# Fitting a small helical binder to dephospho-CoA kinase

The target was dephospho-CoA kinase from Actinomycetota, the enzyme that carries out the last step of coenzyme A synthesis. The chosen site poses a mixed chemical problem. Its helices present oily side chains (V39, L72, L83, L86, L90, V94) beside charged ones (R69, R74, E87, E124, R170), and a glycine-rich loop, I14 to G17, offers little side chain to hold. A binder has to cover the oily surface while giving the charges suitable partners.

Target sequence: MSRRPLVIGLTGAIGVGKSSVLAAFALRGYPVLSADAVVHDLYLRASVRDQLVAQFGADVLGADGEVDRPALARRCFGDGEALAWLEGFLHPLVFDQFAAWVEQCTTTANPPALVVYESPLLFEAGQTDRFDRVLVVTAPETTRRSRLEERGQLERAADREARLWSTERREAAADDLLDNAGTHEQLQEAVDGYIARYAER

The starting binder was a 78-residue minibinder of four helices. Its helix 2 lay near the glycine-rich loop, helix 3 crossed the oily helices, and helix 4 approached R74 and F77.

Starting binder sequence: MEEVERLREEAIRLLDRALREGTPEAFEEFIEALKELARARGDPGLVRRVIFKLEFFYRPGEYNEEVAELLRAEIASQ

The two are predicted to dock like this:
């Protein structure tokens, strides 16, 4: 009887190299999915386009007939009801696609030991309950040090403590950490180590 | 007040930089500034509303003024 895959939520700051980590899991044969890919796929669905046109008019489509994100932003600008409708429409669809993806991975003849879903700002968006474990990708030490030094020049002591609490809380709230420390080989080794921890579930 | 206004101006500056640069450092700085503004202005939902807009309107590496205006308006409103 096959075990359900461990559902890993992968996060970290926007652009911290999460896509490289996600690709490393995919290279090893594990199913991966990103929030960006889900949103892209939603906007390609005829049913989603039809609902957006019904709600907002055809001007939210580009010349190619696809959803034009700038046009949608323009239509929603200054219109809190439009934004609320859009959020209430899209968020359930994102969750449904995530849930369907997990189910697809689970119902195969040989389910994988884990699956990885990447979502930027996962803690800030309040989405941790969806996952069995949350894996945080940390920035390279040089990059992190430069950011802290620049901010330190502009911060008071109380602000520094608040920022440190938030950063430390995010890392402490993570189930697992993965340091994206620079070399491609080091990244691959870190991913291998993570998988080895959970592959025998 | 003056503190909230300063934090708002800083968050907008960092947003504009992050949208143009598209780098992890720029977005991390922006999000931390946004959290500080949210606390100072008593708006616990601010970060989530901005994340929603980034999620559904912004594509990394694709700066667009309409998207930027939508995000700036969320930060500027009080």
């Amino acid at each position: 009887m096959s075990r359900r895959p461990l559902v890993i939520g992968l996060t970290g700051a926007i652009g911290v190299g999460k896509s490289s980590v996600l690709a490393a899991f995919a290279l090893r044969g594990y199913p991966v999915l990103s929030a960006d890919a889900v949103v892209h796929d939603l906007y390609l669905r005829a049913s989603v386009r039809d609902q957006l046109v019904a709600q907002f008019g055809a001007d939210v489509l580009g010349a190619d007939g696809e959803v034009d994100r700038p046009a949608l932003a323009r239509r929603c600008f200054g219109d809190g009801e439009a934004l609320a409708w859009l959020e209430g429409f899209l968020h359930p669809l994102v969750f449904d696609q995530f849930a369907a993806w997990v189910e697809q991975c689970t119902t195969t003849a040989n389910p994988p030991a884990l699956v990885v879903y990447e979502s930027p700002l996962l803690f800030e968006a309040g989405q941790t309950d969806r996952f069995d474990r949350v894996l945080v990708v940390t920035a390279p030490e040089t990059t992190r040090r430069s950011r802290l030094e620049e901010r330190g020049q502009l911060e008071r002591a109380a602000d520094r403590e608040a920022r440190l609490w938030s950063t430390e809380r995010r890392e402490a709230a993570a189930d697992d950490l993965l340091d994206n420390a620079g070399t491609h080989e080091q990244l691959q080794e870190a991913v291998d180590g993570y998988i080895a921890r959970y592959a025998e579930r | 007040m003056e503190e909230v206004e300063r934090l708002r101006e800083e968050a907008i500056r960092l947003l504009d930089r992050a949208l143009r640069e598209g780098t992890p450092e720029a977005f991390e700085e922006f999000i931390e500034a946004l959290k500080e503004l949210a606390r100072a202005r008593g708006d616990p939902g601010l970060v989530r509303r901005v994340i929603f807009k980034l999620e559904f309107f912004y594509r990394p590496g694709e700066y667009n003024e309409e998207v930027a205006e939508l995000l700036r308006a969320e930060i500027a409103s009080q």

Every structure and every binding effect described here is a computed prediction, not a laboratory measurement. Each variant was compared with the working design, meaning the best binder up to that point.

## 1. Positions 56, 70 and 73

When F to V at position 56, L to I at position 70 and A to G at position 73 were put into the binder, predicted affinity for the target fell. The working design stayed as it was.

In helix 3, the binder's F56 had lain against the target's V39, L90, H91 and V94, while its backbone hydrogen-bonded to Y43. V56 kept the backbone bond but touched only L90. In helix 4, I70 held the target's A73 and F77 and exchanged L83 for C76, while G73 lost the contact that the binder's A73 had made with F77. The likely reason is size: valine is smaller than phenylalanine and covers less oily surface. The three replacements were made together, so their shares cannot be separated.

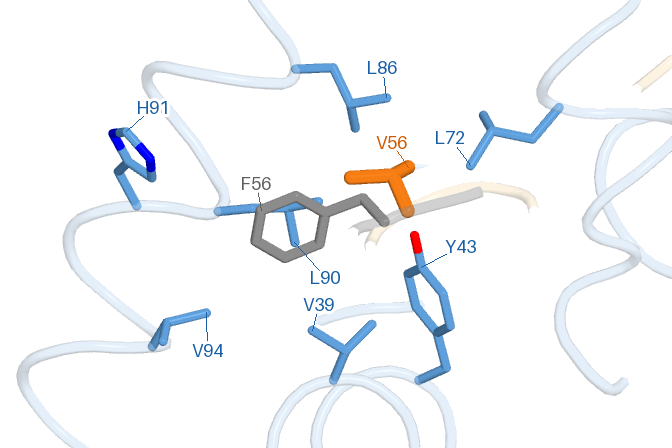
F to V at position 56, with the old side chain in gray, the new one in orange and target residues, including V39, Y43, L90, H91 and V94, in blue. Only one of the repeated predictions is pictured each time, with dashes for its possible hydrogen bonds; only those that persist from model to model count as bonds in the text.

## 2. Positions 55 and 66

On the matter of E to Q at position 55 and E to N at position 66, binding was predicted to improve. Both replacements were carried into the working design.

E55, in helix 3, had made only slight contact with the target's V39, R69, H91 and V94. Q55 settled against V39. In helix 4, E66 had both touched R74 and formed a salt bridge with it; N66 kept the touch and lost the salt bridge. The gain therefore came despite a lost charge pair. One inference is that neutral glutamine sits more comfortably beside oily V39 than charged glutamate does, though the variant did not isolate that effect.

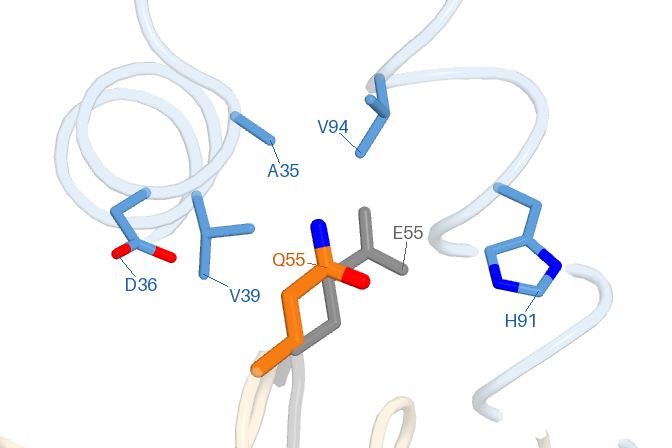
E to Q at position 55, shown with the target's A35, D36, V39, H91 and V94.

## 3. Positions 13, 55 and 57

The predicted consequence of R to L at position 13, Q to W at position 55 and F to Y at position 57 was much weaker binding. None of the three was kept.

Position 13, in helix 1, had no steady contact before or after. W55 touched A35 as well as V39, and its backbone gained a hydrogen bond to R69. F57, in helix 3, had sat among the target's L72, A73, C76, L83 and L86; Y57 kept all but C76 and added a hydrogen bond to E87. The binder also shifted, and F27 lost I14 while R59 lost R69. Tyrosine's polar hydroxyl may suit this oily pocket poorly, but the contacts, several of them gains, do not explain so large a drop.

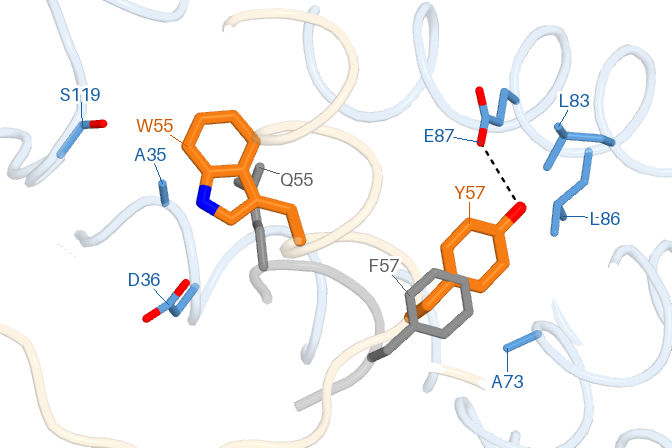
F to Y at position 57 and Q to W at position 55, shown with target residues including A35, A73, L83, L86 and E87.

## 4. Positions 57 and 69

When F to W at position 57 and E to P at position 69 were put into the binder, predicted affinity for the target fell sharply. The working design was unchanged.

F57 had filled the oily pocket formed by the target's L72, A73, C76, L83 and L86, and E69, in helix 4, had lightly touched F77. The variant could not be placed reliably on the target, so its new contacts cannot be read. Tryptophan is larger than phenylalanine and may have been too big for the pocket, but the proline could equally have contributed.

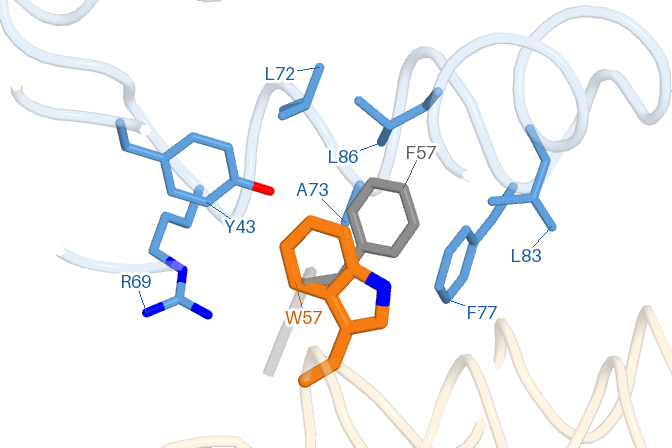
F to W at position 57, shown with the target's Y43, R69, L72, A73, F77, L83 and L86.

## 5. Positions 17 and 39

On the matter of R to P at position 17 and R to A at position 39, binding was predicted to be about the same. With no clear gain, neither replacement was adopted.

Position 17, in helix 1, met nothing on the target in either version. R39, in helix 2, had only grazed L164, and A39 lost even that. The pose moved a little: the side chain of N66 gained a hydrogen bond to the backbone of P70, while F52 lost H91. The small effect fits side chains that had contributed little contact to begin with.

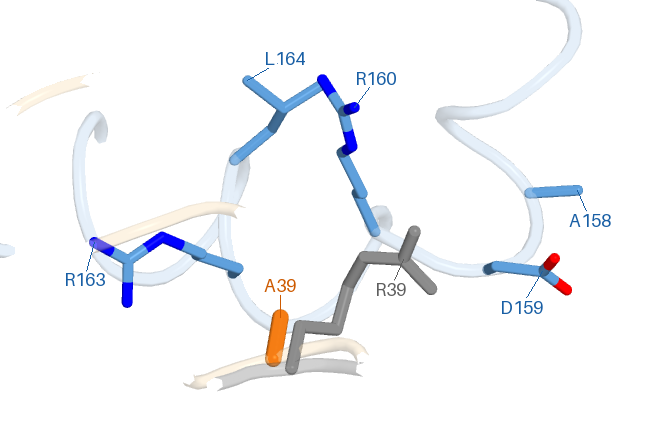
R to A at position 39, shown with the target's A158, D159, R160, R163 and L164.

## 6. Positions 38, 39 and 59

The predicted consequence of A to L at position 38, R to K at position 39 and R to K at position 59 was weakened binding. The working design stood.

Position 38, in helix 2, was out of contact throughout, and K39 lost the faint touch on L164. In the loop after helix 3, R59 had rested against the target's R69 despite their matching charges, and K59 still did. F52 again lost H91, but the previous variant had lost that contact without a clear penalty. The listed contacts do not account for this result.

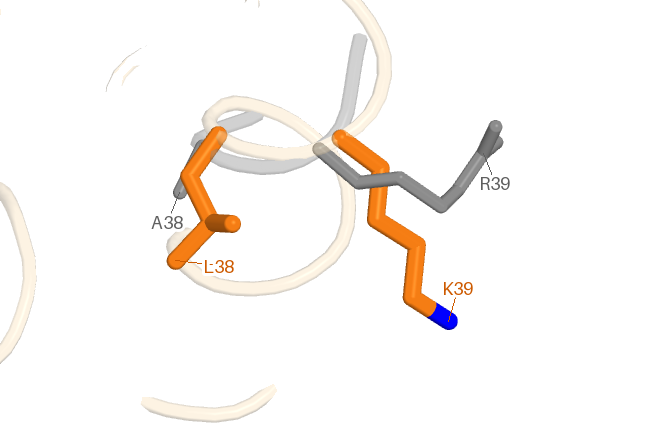
A to L at position 38 and R to K at position 39, with the old binder laid onto the new pose and no target residue close enough to be drawn.

## 7. Positions 64 and 69

When N to S at position 64 and E to D at position 69 were put into the binder, predicted affinity for the target rose. Both replacements joined the working design.

S64, in the loop before helix 4, stayed against the target's P70 just as N64 had. D69 kept the negative charge of E69 but made firmer contact with F77. The side chain of N66 also gained a hydrogen bond to the backbone of P70. Aspartate's shorter side chain may fit better beside F77, although the two replacements were not tested apart.

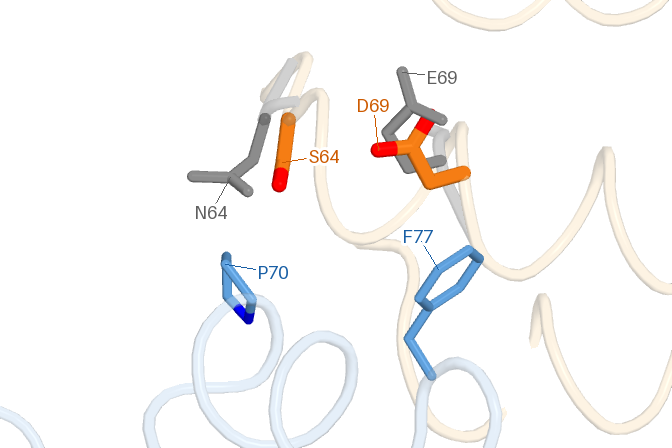
N to S at position 64 and E to D at position 69, shown with the target's P70 and F77.

## 8. Positions 39 and 55

On the matter of R to K at position 39 and Q to N at position 55, binding was predicted to suffer. Neither replacement was kept.

Position 39 had no steady contact in the working design and gained none as lysine. Q55 had lightly touched the target's A35, V39 and R69; N55 lost A35 and grazed P120 instead. Asparagine is shorter than glutamine, which may have limited its reach. The contact changes were small, however, and the lysine at position 39 may have played a part.

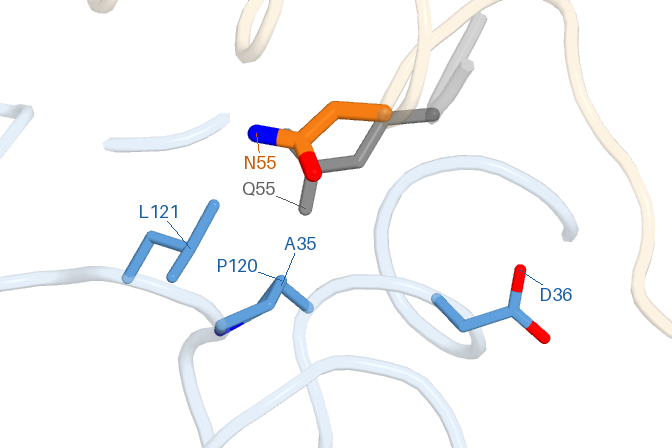
Q to N at position 55, shown with the target's A35, D36, P120 and L121.

## 9. Positions 29, 53 and 67

The predicted consequence of E to H at position 29, K to W at position 53 and V to I at position 67 was much weaker binding. The working design was retained.

Position 29 had no steady contact in either form, and position 67 only brushed the target's P70 and A73 in both. The visible change was in helix 3, where K53 had touched L83 and W53 spread over A73, C76, F77 and L83. The pose shifted, F57 lost L83, and N66 lost its contacts with P70. Bulky tryptophan probably crowded F57, so its own added contacts came at a neighbor's expense.

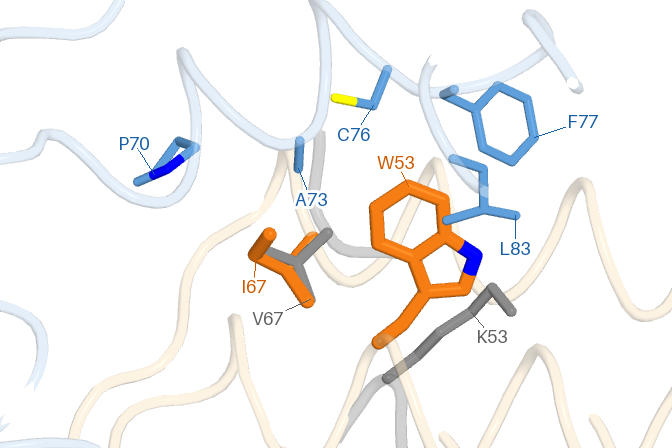
K to W at position 53 and V to I at position 67, shown with the target's P70, A73, C76, F77 and L83.

## 10. Positions 57 and 69

When F to E at position 57 and D to R at position 69 were put into the binder, predicted affinity for the target fell sharply. Neither replacement went forward.

F57 had again been surrounded by the target's L72, A73, C76, L83 and L86, with D69 against F77. No reliable placement emerged for the variant, so there were no new contacts to compare. A charged glutamate is a poor match for such an oily pocket, which may explain much of the loss, but the charge reversal at position 69 was not tested separately.

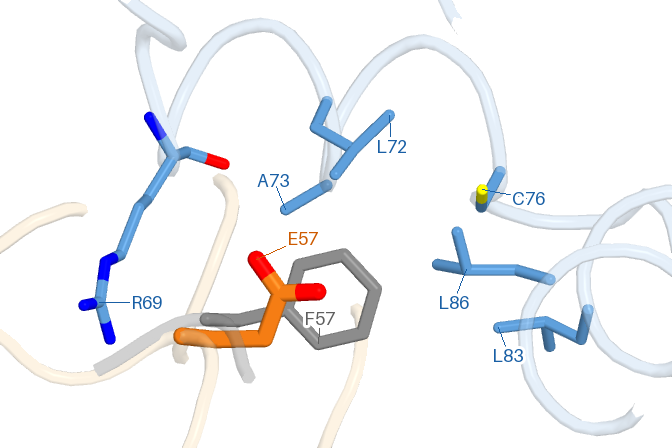
F to E at position 57, with the variant laid onto the earlier design's pose and the target's R69, L72, A73, C76, L83 and L86 drawn.

## 11. Positions 56 and 57

On the matter of F to W at position 56 and F to Q at position 57, binding was predicted to suffer badly. The working design did not change.

These neighbors in helix 3 covered adjoining oily patches: F56 met the target's V39, L90, H91 and V94, and F57 met L72, A73, C76, L83 and L86. The altered binder had no dependable position on the target. Glutamine is polar and lacks an aromatic ring, so it probably served the second patch poorly. The effect of W56 remains unresolved.

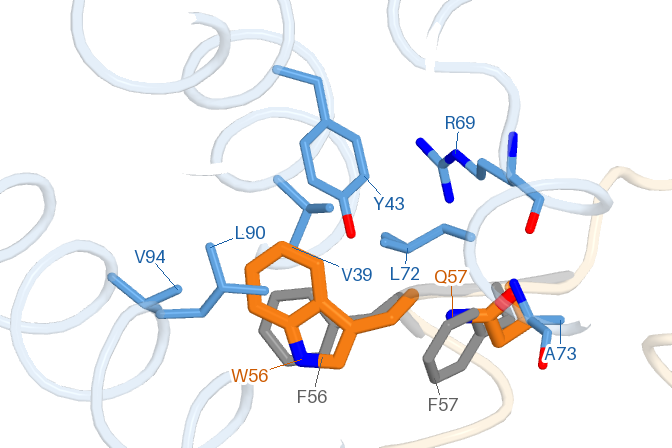
F to W at position 56 and F to Q at position 57, with the variant laid onto the earlier design's pose and target residues including V39, Y43, L72, A73, L90 and V94 drawn.

## 12. Positions 7, 54 and 57

The predicted consequence of L to I at position 7, L to V at position 54 and F to L at position 57 was weakened binding. All three were set aside.

Position 7, in helix 1, was away from the target in both versions. L54, in helix 3, had grazed I14, and V54 did not. L57 kept the target's L72 and A73 but lost C76, L83 and L86. Leucine is oily, yet smaller than phenylalanine, and probably left part of the pocket uncovered.

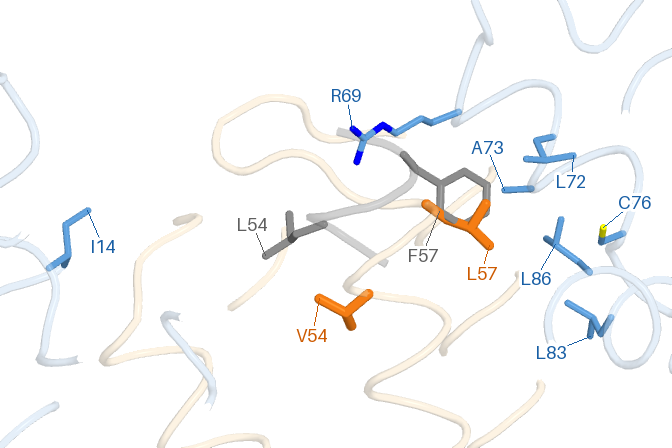
F to L at position 57 and L to V at position 54, shown with target residues including I14, L72, A73, C76, L83 and L86.

## 13. Positions 24, 28 and 66

When P to E at position 24, E to K at position 28 and N to E at position 66 were put into the binder, predicted affinity for the target rose. All three entered the working design, returning position 66 to its original glutamate.

At the start of helix 2, P24 had touched the target's G15; E24 touched V16 and hydrogen-bonded to S20. K28 gave up E28's salt bridge with R145. E66 kept P70 and R74 but lost N66's hydrogen bond to the backbone of P70. As the pose shifted, F27 and Y58 reached G15 and I51 reached I14, while K35 lost its salt bridge with E124. Polar glutamate probably suits S20 better than proline does, though the gain belongs to the set as a whole.

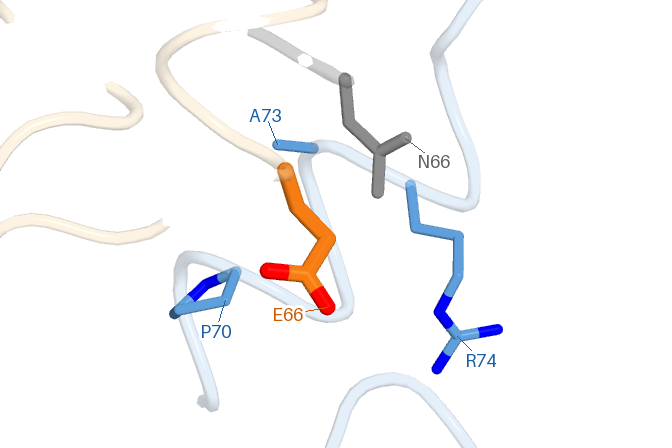
N to E at position 66, shown with the target's P70, A73 and R74.

## 14. Positions 24, 31 and 35

On the matter of E to P at position 24, I to F at position 31 and K to L at position 35, binding was predicted to suffer. The working design kept its existing residues.

P24 lost the contacts with V16 and S20 and only brushed G15. In the same helix, F31 still met I14, as I31 had. L35 removed a positive charge that had sat near the target's R170 and touched S166 instead. Elsewhere, F27, Y58 and P60 all lost G15. Proline's side chain cannot replace glutamate's hydrogen bond to S20, a probable part of the loss, but the other two replacements may also have mattered.

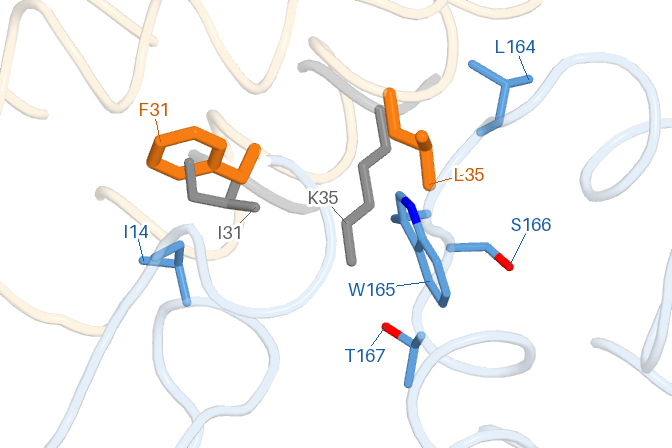
K to L at position 35 and I to F at position 31, shown with the target's I14, L164, W165, S166 and T167.

## 15. Positions 28 and 48

The predicted consequence of K to R at position 28 and R to E at position 48 was weakened binding. Neither replacement was carried forward.

R28 gained contact with the target's G15, where K28 had none. In helix 3, R48 had formed a salt bridge with E87; E48 instead paired with R163 and touched L121. Meanwhile E24 lost V16 and moved its hydrogen bond from S20 to S19, and F27 lost G15. Reversing the charge at position 48 removed a good match for E87, but the new pairing with R163 leaves the net loss only partly explained.

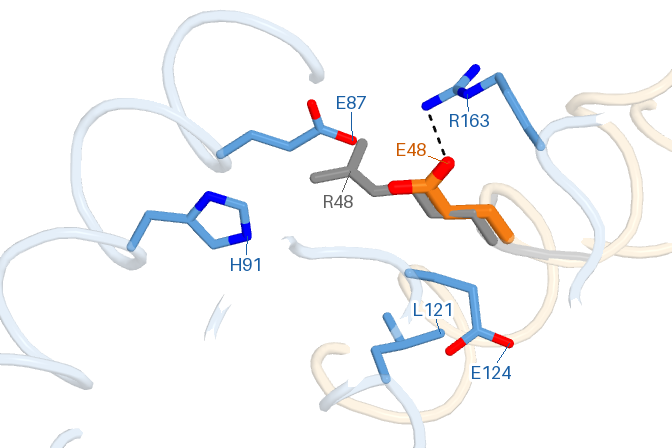
R to E at position 48, shown with the target's E87, H91, L121, E124 and R163.

## The final design

The best design overall was the one reached with the replacements at positions 24, 28 and 66. It was predicted to bind far better than the starting binder, from which it differed by E24, K28, Q55, S64 and D69.

Final binder sequence: MEEVERLREEAIRLLDRALREGTEEAFKEFIEALKELARARGDPGLVRRVIFKLQFFYRPGEYSEEVADLLRAEIASQ

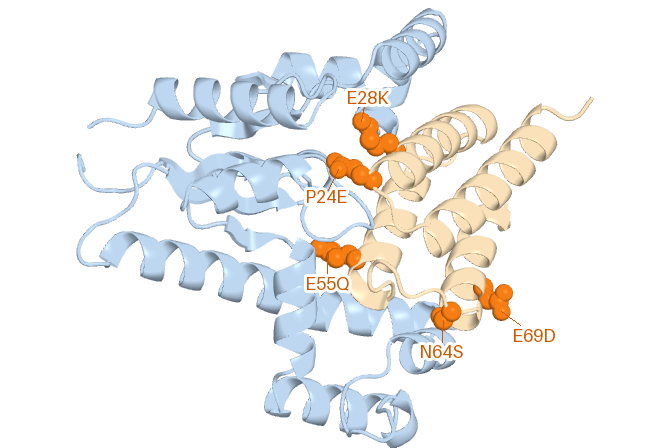
The whole final complex, with the target in pale blue, the binder in pale orange and the side chains that differ from the start as orange spheres.

## What this target wants from a binder

The predictions favor an aromatic, oily core in helix 3. Position 57 is the clearest case: phenylalanine filled the pocket of L72, A73, C76, L83 and L86, and every variant with tyrosine, tryptophan, glutamate, glutamine or leucine there ranked lower, though always alongside other replacements. Phenylalanine is also favored at position 56, against V39, L90 and H91; the variants with valine and tryptophan both lost ground, again in company.

Around that core, the predictions favor modest, fitted side chains. Glutamine at position 55 suits the edge near V39, and the variants with tryptophan or asparagine there did worse. Lysine at position 53 is preferable to a bulky tryptophan that may disturb F57. Serine at position 64 and aspartate at position 69 rest well against P70 and F77, but they were gained together. At position 66, glutamate and asparagine each appeared in an improving set, so neither is clearly required.

Near the glycine-rich loop, glutamate at position 24 is favored for its contacts with V16 and S20, and at position 48 arginine is a sensible partner for E87. What to avoid, on these predictions, is charge or polarity in the pocket at position 57, oversized side chains beside it, and trust in contact gains alone: several variants gained contacts and still ranked lower.